# Reshaping a minibinder against NosL

A histidine at the start of a β-strand was the landmark of this site on the bacterial protein NosL. Before it in the chain ran helices and loops rich in hydrophobic residues, and beyond it lay a more polar surface. The binder was an 85-residue design with three helices.

Target sequence: MNFIKKIRTIAGAIGLAAVLTGTMTPAMAHETKCPYCKLAVTQDTKEQDNEVLLRVGNKRIEYRCVMCAFAQSKTKFKGDLTIVAPTNVKSKKVTITRKGGQWSADPSTVVFVYQKGNHKECQELYRAVADEKTAAAYAKNKGFKEAKFLTLAQMIEISK

Starting binder sequence: MTRFEREVYQHMRGMSRAQRRAFLRRVIRNLYGILNALSQYLNEIQMEYDDDNPDPELNAEINLTQRQIRIVRRFIRFAKALLAQ

This is the structural model for those sequences.
Amino acid sequence: MNFIKKIRTIAGAIGLAAVLTGTMTPAMAHETKCPYCKLAVTQDTKEQDNEVLLRVGNKRIEYRCVMCAFAQSKTKFKGDLTIVAPTNVKSKKVTITRKGGQWSADPSTVVFVYQKGNHKECQELYRAVADEKTAAAYAKNKGFKEAKFLTLAQMIEISK
Amino acid sequence: MTRFEREVYQHMRGMSRAQRRAFLRRVIRNLYGILNALSQYLNEIQMEYDDDNPDPELNAEINLTQRQIRIVRRFIRFAKALLAQ
Repeated sequence: MNFIKKIRTIAGAIGLAAVLTGTMTPAMAHETKCPYCKLAVTQDTKEQDNEVLLRVGNKRIEYRCVMCAFAQSKTKFKGDLTIVAPTNVKSKKVTITRKGGQWSADPSTVVFVYQKGNHKECQELYRAVADEKTAAAYAKNKGFKEAKFLTLAQMIEISK
Repeated sequence: MTRFEREVYQHMRGMSRAQRRAFLRRVIRNLYGILNALSQYLNEIQMEYDDDNPDPELNAEINLTQRQIRIVRRFIRFAKALLAQ
């Protein structure tokens, strides 16, 4: 059965009764599967570890981490795009833009903190942080003894 | 005010504070279930869309799904605001 056709019928008539009697699995938070690595993308969490949004044209795609978004941006999507990534500060995000084949970021000082073995499911952490000073403080606060600080250019180079 | 919002208020008439909170938490959980299903579907159809060979029906499906996601997110915000009172 086309599960989406059933959900669409319920959503199209969105009223309280449809919400309460729906056969959807209840959830505590927003969650999807990353289209690149297939691991869970959970949003609205305290840690905000894996809430990356890629926008290209009318498409809005949720990725688990910046590495997945960069990888697909290089292989799947050819045009101008943006990648919005959470930082170590809940209210702050970094916007990464590709326009005319050129990459930039706001803030332009963005650094990506890499730490292997510090993420339950994927064993890799790539955290966008506003600048190198903040990245060093973040790594120290987290106890990351072997963290590496990558520039935007380095991230793009190593992404597959 | 949307139909959903009116019906939530109507349903809560006569409820105790504890009953309202339990009801709102149930509504929020069900709305997240709907949001997650729509979001997963959107990810899948966006991966199938080819910018070099545009399909108007698939493009319309993407836009419709995005609209439905925005509506569901609005309802979640509404229910959370009521729960915070």

All structures were computed, and each change was judged by how a predictive model rated the interface, with nothing measured. Every variant altered the binder and was compared with the parent, the most favorable design up to that point.

## p.Asn43Gln

Asn43, in the binder's second helix, only grazed target Thr32, Lys33, Ile61 and Glu62. Lengthening it to glutamine was predicted to stabilize the complex, and this variant became the parent. Gln43 rested against target Thr32 and Glu62 and hydrogen-bonded to the backbone of Lys33 and Glu62. The extra methylene probably let it settle between the strands.

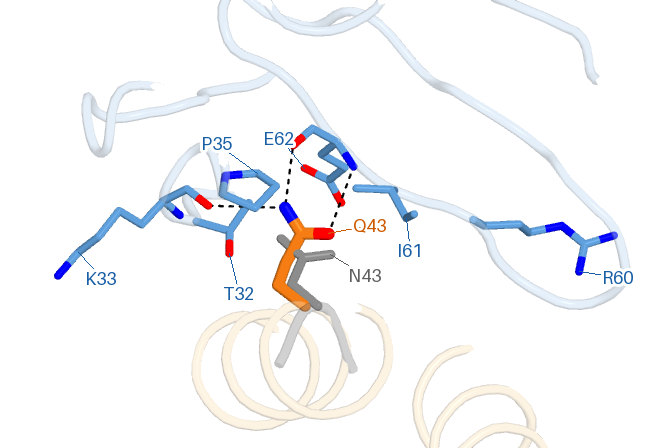
The p.Asn43Gln change near target Thr32, Lys33 and Glu62, with the old side chain gray, the new one orange and target residues blue. Dashes in these pictures mark polar contacts in a single prediction; only those that persist from model to model count as bonds in the text.

## p.Asn36Glu

Binder Asn36, also in helix 2, hydrogen-bonded to the landmark, target His30, and to the backbone of Ala29 and Glu31. With glutamate there, predicted binding was much weaker, so the parent stayed. Glu36 still touched target His30 and Glu31, but the hydrogen bonds were gone. A carboxylate cannot donate them as an amide can, and its charge was probably repelled by target Glu31.

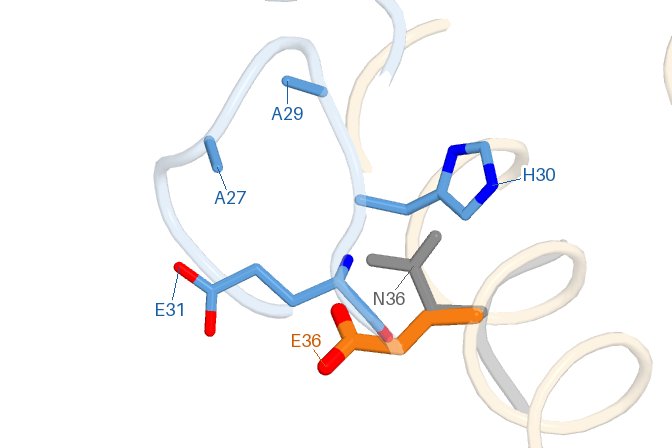
The p.Asn36Glu change beside target Ala29, His30 and Glu31.

## p.Asn30Tyr

Earlier in helix 2, binder Asn30 lay against target Val19 and hydrogen-bonded to its backbone. The predicted effect of tyrosine was positive, and the change was carried forward. The hydrogen bond disappeared, but the ring spread over target Val19, Leu20 and Pro26. Covering this nonpolar patch was apparently worth more than the lost bond.

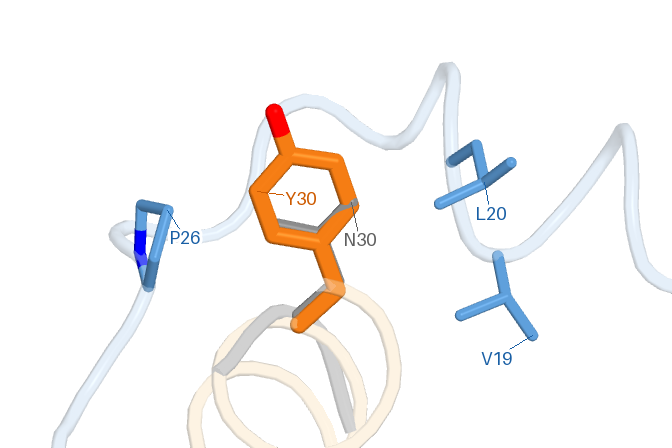
The p.Asn30Tyr change with target Val19, Leu20 and Pro26.

## p.Ala37Ile, p.Ser39Tyr, p.Gln46Ile and p.Ile71Tyr

In helix 2, Ala37 touched target Met24, Ser39 brushed His30, Thr32 and Glu62, and Gln46 lay along Lys59 and Ile61 while hydrogen-bonding to the Arg60 backbone. Binder Ile71, in helix 3, skimmed target Ala11.

Together, the changes were predicted to destabilize the complex severely and were dropped. Ile37 reached target Phe3 and Ile7, Tyr39 pressed closer to its neighbors, and Tyr71 found no lasting partner. Ile46 gained target Phe77 but lost the backbone bond. That loss or crowding by Tyr39 may have mattered, though neither was tested alone.

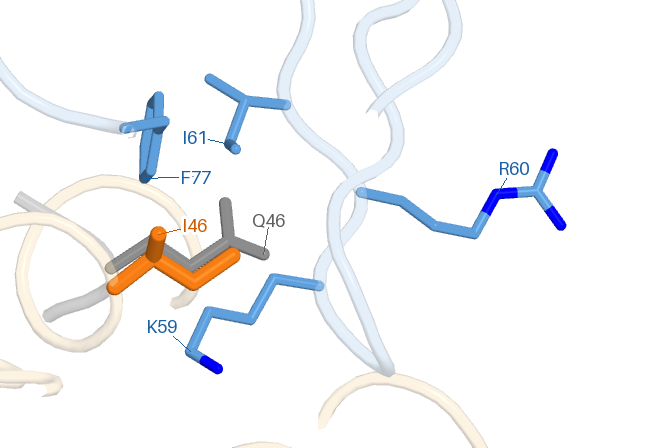
The p.Gln46Ile change among target Lys59, Arg60, Ile61 and Phe77.

## p.Glu7Asp

Glu7, in the binder's first helix, hydrogen-bonded to the backbone of target Leu16. Shortening it to aspartate left predicted binding essentially unchanged, and glutamate was retained. Asp7 made the same bond and also leaned on that leucine, suggesting that either length could serve.

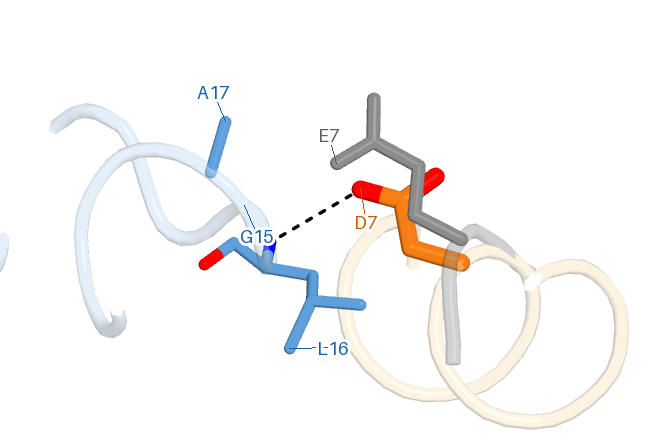
The p.Glu7Asp change next to target Gly15, Leu16 and Ala17.

## p.Glu7Gln, p.Leu35Phe, p.Ser39Asn and p.Tyr49Glu

Binder Glu7 held the target's Leu16 backbone, while Leu35 and, loosely, Ser39 met target His30. Tyr49, in the loop after helix 2, rested on target Lys59.

The predicted effect was strongly negative, and none of the changes was kept. Gln7 preserved the backbone bond, Phe35 and Asn39 both contacted target His30, and Glu49 formed a salt bridge with target Lys59. These plausible contacts did not explain the decline.

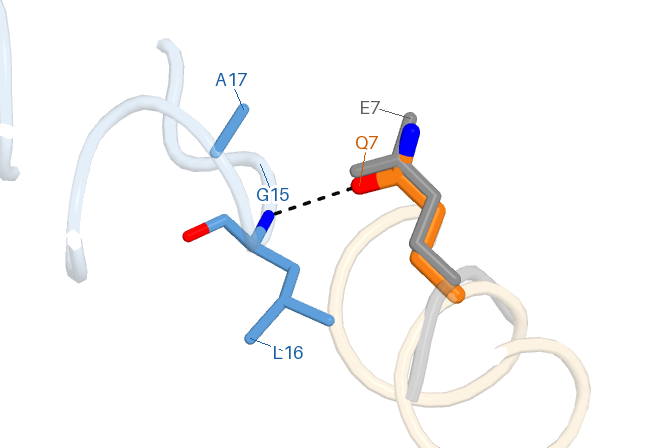
The p.Glu7Gln change alongside target Gly15, Leu16 and Ala17.

## p.Glu7Leu

Here leucine replaced binder Glu7, the hydrogen-bond partner of the target's Leu16 backbone. Predicted binding was weaker, and the parent stood. Leu7 made only glancing contact with target Ala13 and Leu16, and binder His11 lost its contact with the latter. Despite the greasy surroundings, this position seemed to need a polar group for the exposed backbone.

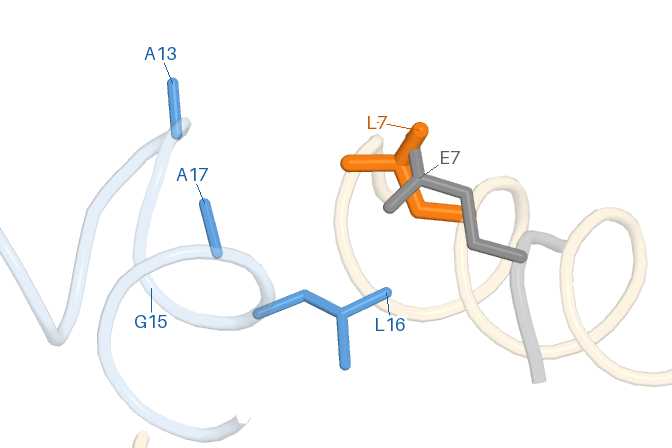
The p.Glu7Leu change near target Ala13, Gly15, Leu16 and Ala17.

## p.His11Asn, p.Tyr41Glu, p.Glu61Met and p.Ile71Gln

His11 in helix 1 touched target Leu16, and Tyr41 in helix 2 covered target Ile4. In helix 3, Glu61 formed a salt bridge with target Arg8, and Ile71 grazed target Ala11.

This set was predicted to destabilize the complex and was discarded. Asn11 kept its contact and Gln71 reached target Ile14, but Glu41 and Met61 hardly engaged the target. Losing both a hydrophobic contact and a charge pair on the target's first helix was a possible cause.

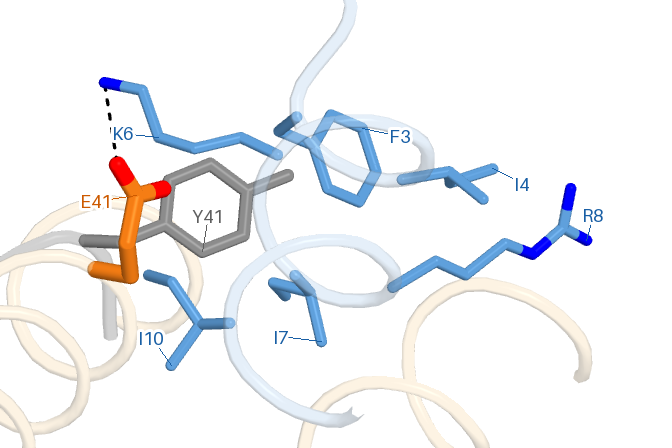
The p.Tyr41Glu change facing target Phe3, Ile4, Ile7 and Arg8.

## p.Tyr30Phe

Binder Tyr30 lay across target Val19, Leu20 and Pro26. Removing its hydroxyl had a neutral predicted effect, so tyrosine remained. Phenylalanine covered the same residues, implying that the ring provided the benefit at this position.

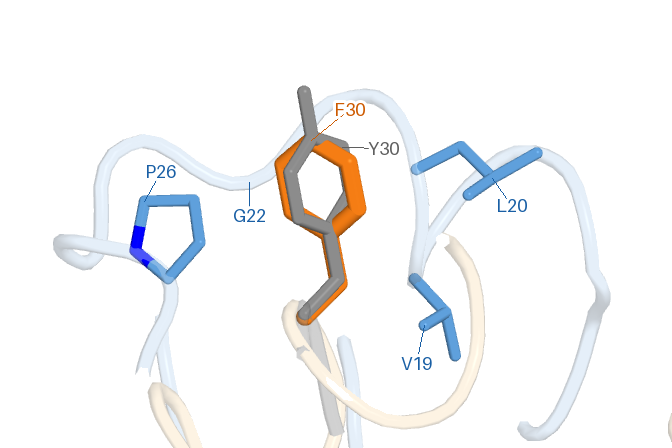
The p.Tyr30Phe change with target Val19, Leu20 and Pro26.

## p.Tyr32Gln

Tyr32, in helix 2, stretched along target Ala27, Met28, Ala29 and His30, and both touched and hydrogen-bonded to target Asp44. Glutamine made predicted binding far weaker and was not adopted. It lost target Met28 and Asp44, while binder Leu35 slipped off target His30 and Asn36 lost its bond to that histidine. The tyrosine probably braced this whole region.

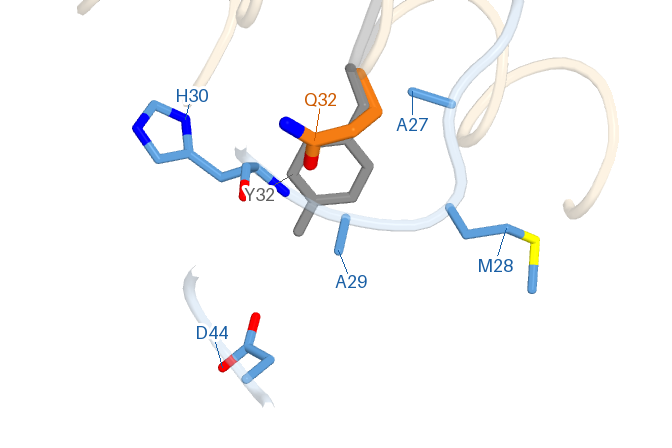
The p.Tyr32Gln change beside target Ala27, Met28, Ala29, His30 and Asp44.

## p.His11Leu, p.Tyr30Ala, p.Asn36Ser and p.Ile62Met

Binder His11 contacted target Leu16, Tyr30 covered the patch around target Pro26, and Asn36 bonded to target Ala29, His30 and Glu31. Ile62, in helix 3, lightly touched target Asn58.

The combined predicted effect was negative, leaving the parent in place. Leu11 and Met62 made only faint contacts. Ala30 no longer reached target Leu20 or Pro26, and Ser36 kept just the bond to the target's Glu31 backbone. Shrinking those side chains was a likely cost, though their shares could not be separated.

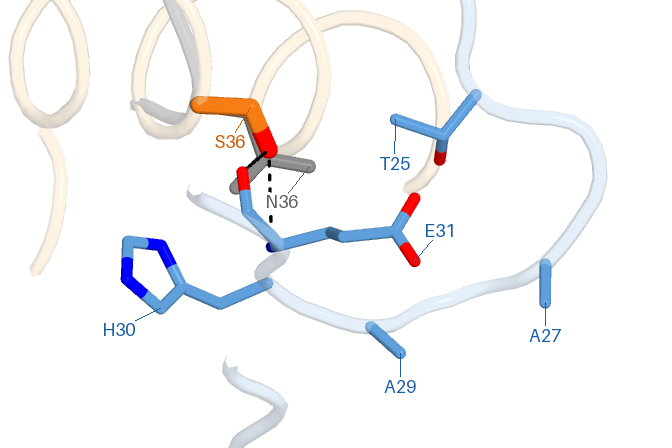
The p.Asn36Ser change near target Ala29, His30 and Glu31.

## p.Gly33Ala, p.Ala37Met, p.Gln40Asp and p.Leu42Ala

All four positions lay in helix 2. Gly33 skimmed target Met24, Thr25 and Ala27, and Ala37 touched Met24. Gln40 hydrogen-bonded to target Thr32 and the Lys33 backbone, while Leu42 grazed target Arg60.

Predicted binding was stronger, and the variant became the new parent. Ala33 nestled against target Met24 and Pro26, and Met37 extended to target Phe3 and Ile7. Asp40 kept the bond to target Thr32, whereas Ala42 had no persistent contact. Better hydrophobic filling may have helped, as may alanine's greater preference for helices over glycine, but no single change could be credited.

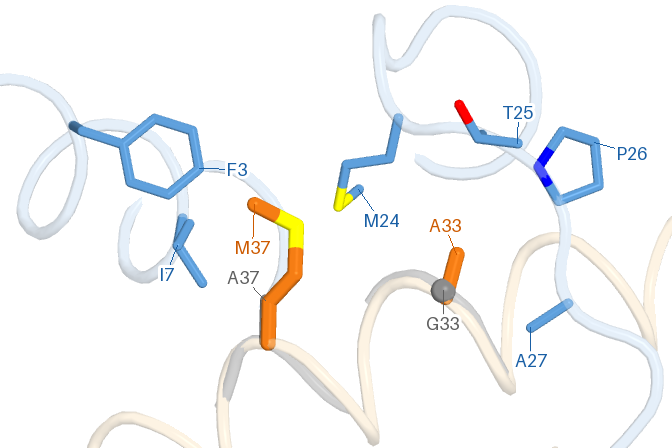
The p.Ala37Met and p.Gly33Ala changes with target Phe3, Ile7, Met24 and Pro26.

## p.Asp52Gln

Asp52, in the binder loop after helix 2, formed a salt bridge with target Lys78. Glutamine was predicted to leave the complex about as stable, and the parent was kept. Gln52 had no steady partner, but binder Asp51 paired with target Lys59. The original bridge may have contributed little, or the new one may have compensated.

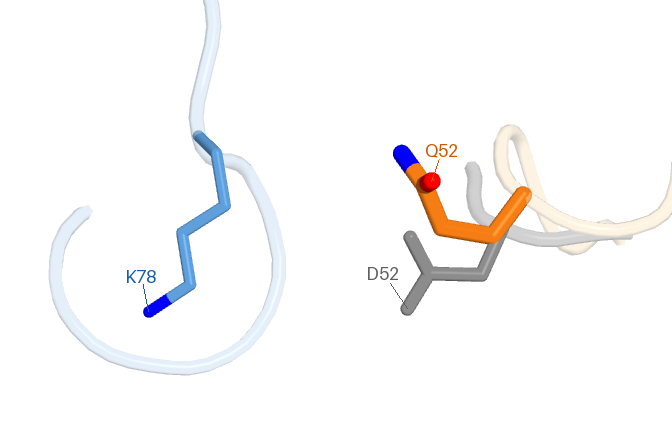
The p.Asp52Gln change near target Lys78.

## p.Met37Phe

Binder Met37 sat among target Phe3, Ile7 and Met24. Phenylalanine made little difference to predicted binding, so methionine stayed. The ring kept those contacts and added target Ile4, suggesting that there was room for more bulk but no reward for it.

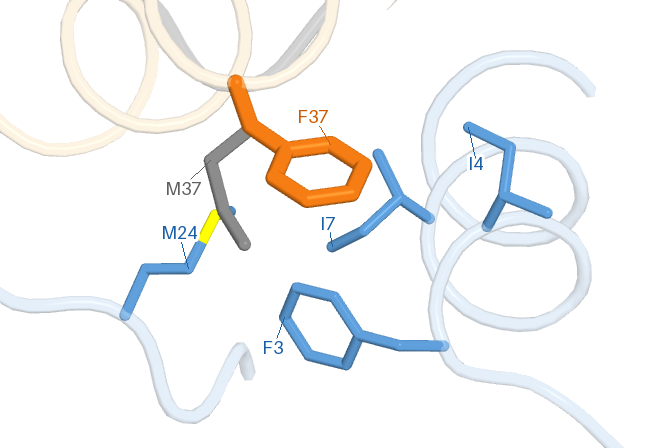
The p.Met37Phe change among target Phe3, Ile4, Ile7 and Met24.

## p.Tyr49Trp

Binder Tyr49 rested on target Lys59 and made a backbone hydrogen bond with target Lys76. Tryptophan was predicted to destabilize the complex sharply and was rejected. The variant could not be placed reliably on the target, so its contacts were unknown. The larger ring may not have fitted, but that remained a guess.

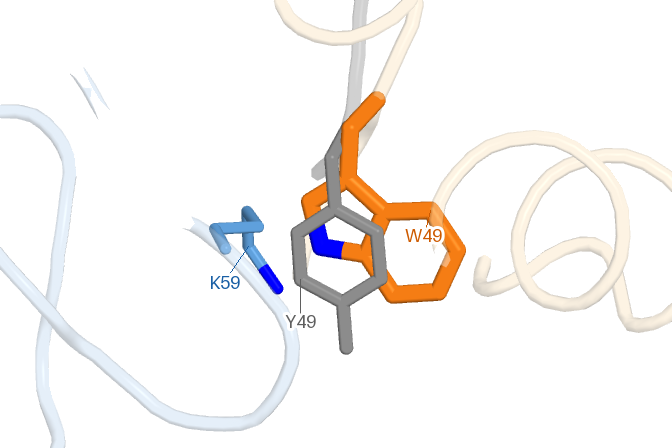
The p.Tyr49Trp change near target Lys59, with the variant overlaid on the parent's pose.

## p.Tyr32Phe, p.Asn36Ser, p.Gln43Asn and p.Tyr49Gln

Binder Tyr32 hydrogen-bonded to target Asp44, and Asn36 to target Ala29, His30 and Glu31. Gln43 lay against target Thr32 and Glu62, and Tyr49 against target Lys59.

Predicted binding fell steeply, and the parent was unchanged. Phe32 kept its surface contacts without the hydrogen bond, and Ser36 bonded only to target Glu31. Asn43 retained its backbone bonds but lost the close fit, while Gln49 stayed on target Lys59 and lost Lys76. Several losses may have accumulated.

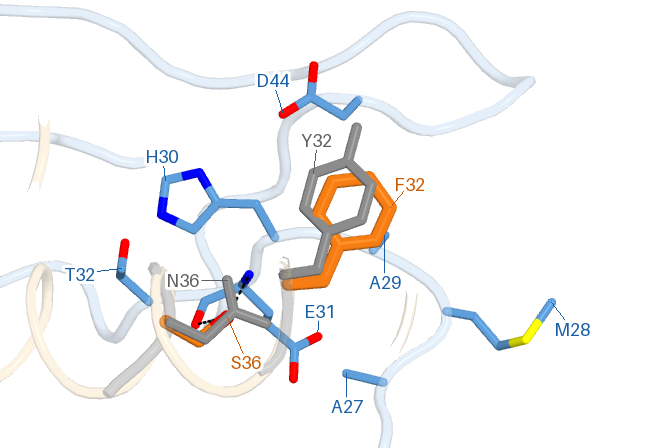
The p.Tyr32Phe and p.Asn36Ser changes beside target Ala29, His30, Glu31 and Asp44.

## p.Gln43Asn

Binder Gln43, which lay against target Thr32 and Glu62 and bonded to the Lys33 and Glu62 backbone, was shortened on its own. The predicted effect was strongly negative, so glutamine remained. Asn43 held the target's Lys33 backbone and touched Pro35, but lost Thr32 and Glu62. Wherever asparagine occupied this position it lacked that snug fit, which pointed to length as the key.

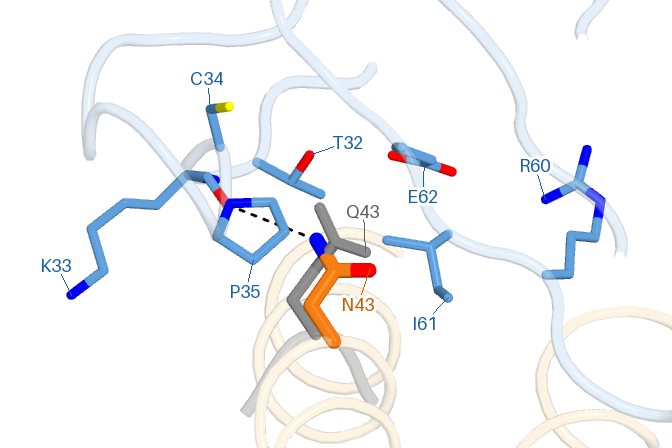
The p.Gln43Asn change with target Thr32, Lys33, Pro35 and Glu62.

## The final design and what NosL wanted

The best design overall combined p.Asn30Tyr, p.Gly33Ala, p.Ala37Met, p.Gln40Asp, p.Leu42Ala and p.Asn43Gln, all in helix 2. Its interface was modelled with confidence, and its predicted binding was much stronger than that of the starting design.

Final binder sequence: MTRFEREVYQHMRGMSRAQRRAFLRRVIRYLYAILNMLSDYAQEIQMEYDDDNPDPELNAEINLTQRQIRIVRRFIRFAKALLAQ

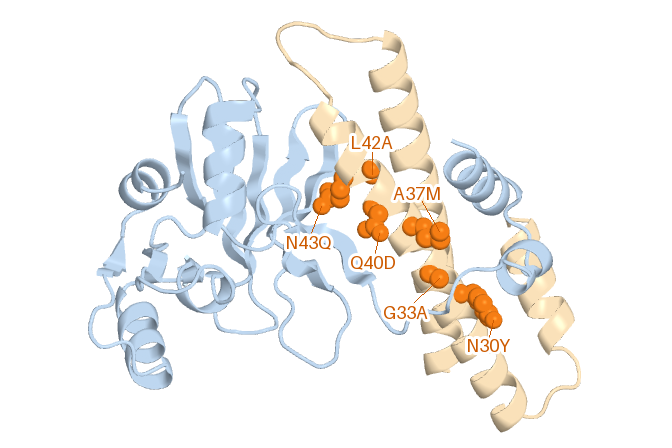
The final complex, with the target pale blue, the binder pale orange and side chains that differ from the start as orange spheres.

The predictions favored a binder whose second helix carried most of the interface. On the hydrophobic side, they favored an aromatic ring at binder position 30, over target Leu20 and Pro26. Alanine at 33 and methionine or phenylalanine at 37 suited the surface around target Met24, though their benefit appeared only within a group of changes.

Around target His30 and the strands, the predictions favored precisely matched side chains: tyrosine at binder position 32, asparagine at 36 and glutamine at 43. Toward the edges, they favored glutamate or aspartate at 7, for the target's Leu16 backbone, and tyrosine at 49, against target Lys59.

The changes to avoid, by these predictions, were a negative charge at 36 beside target Glu31, a shorter amide at 43, glutamine in place of the ring at 32, leucine at 7 and tryptophan at 49. Extra contacts alone did not ensure stronger predicted binding, which appeared to depend on covering nonpolar patches while keeping the target's exposed backbone hydrogen-bonded.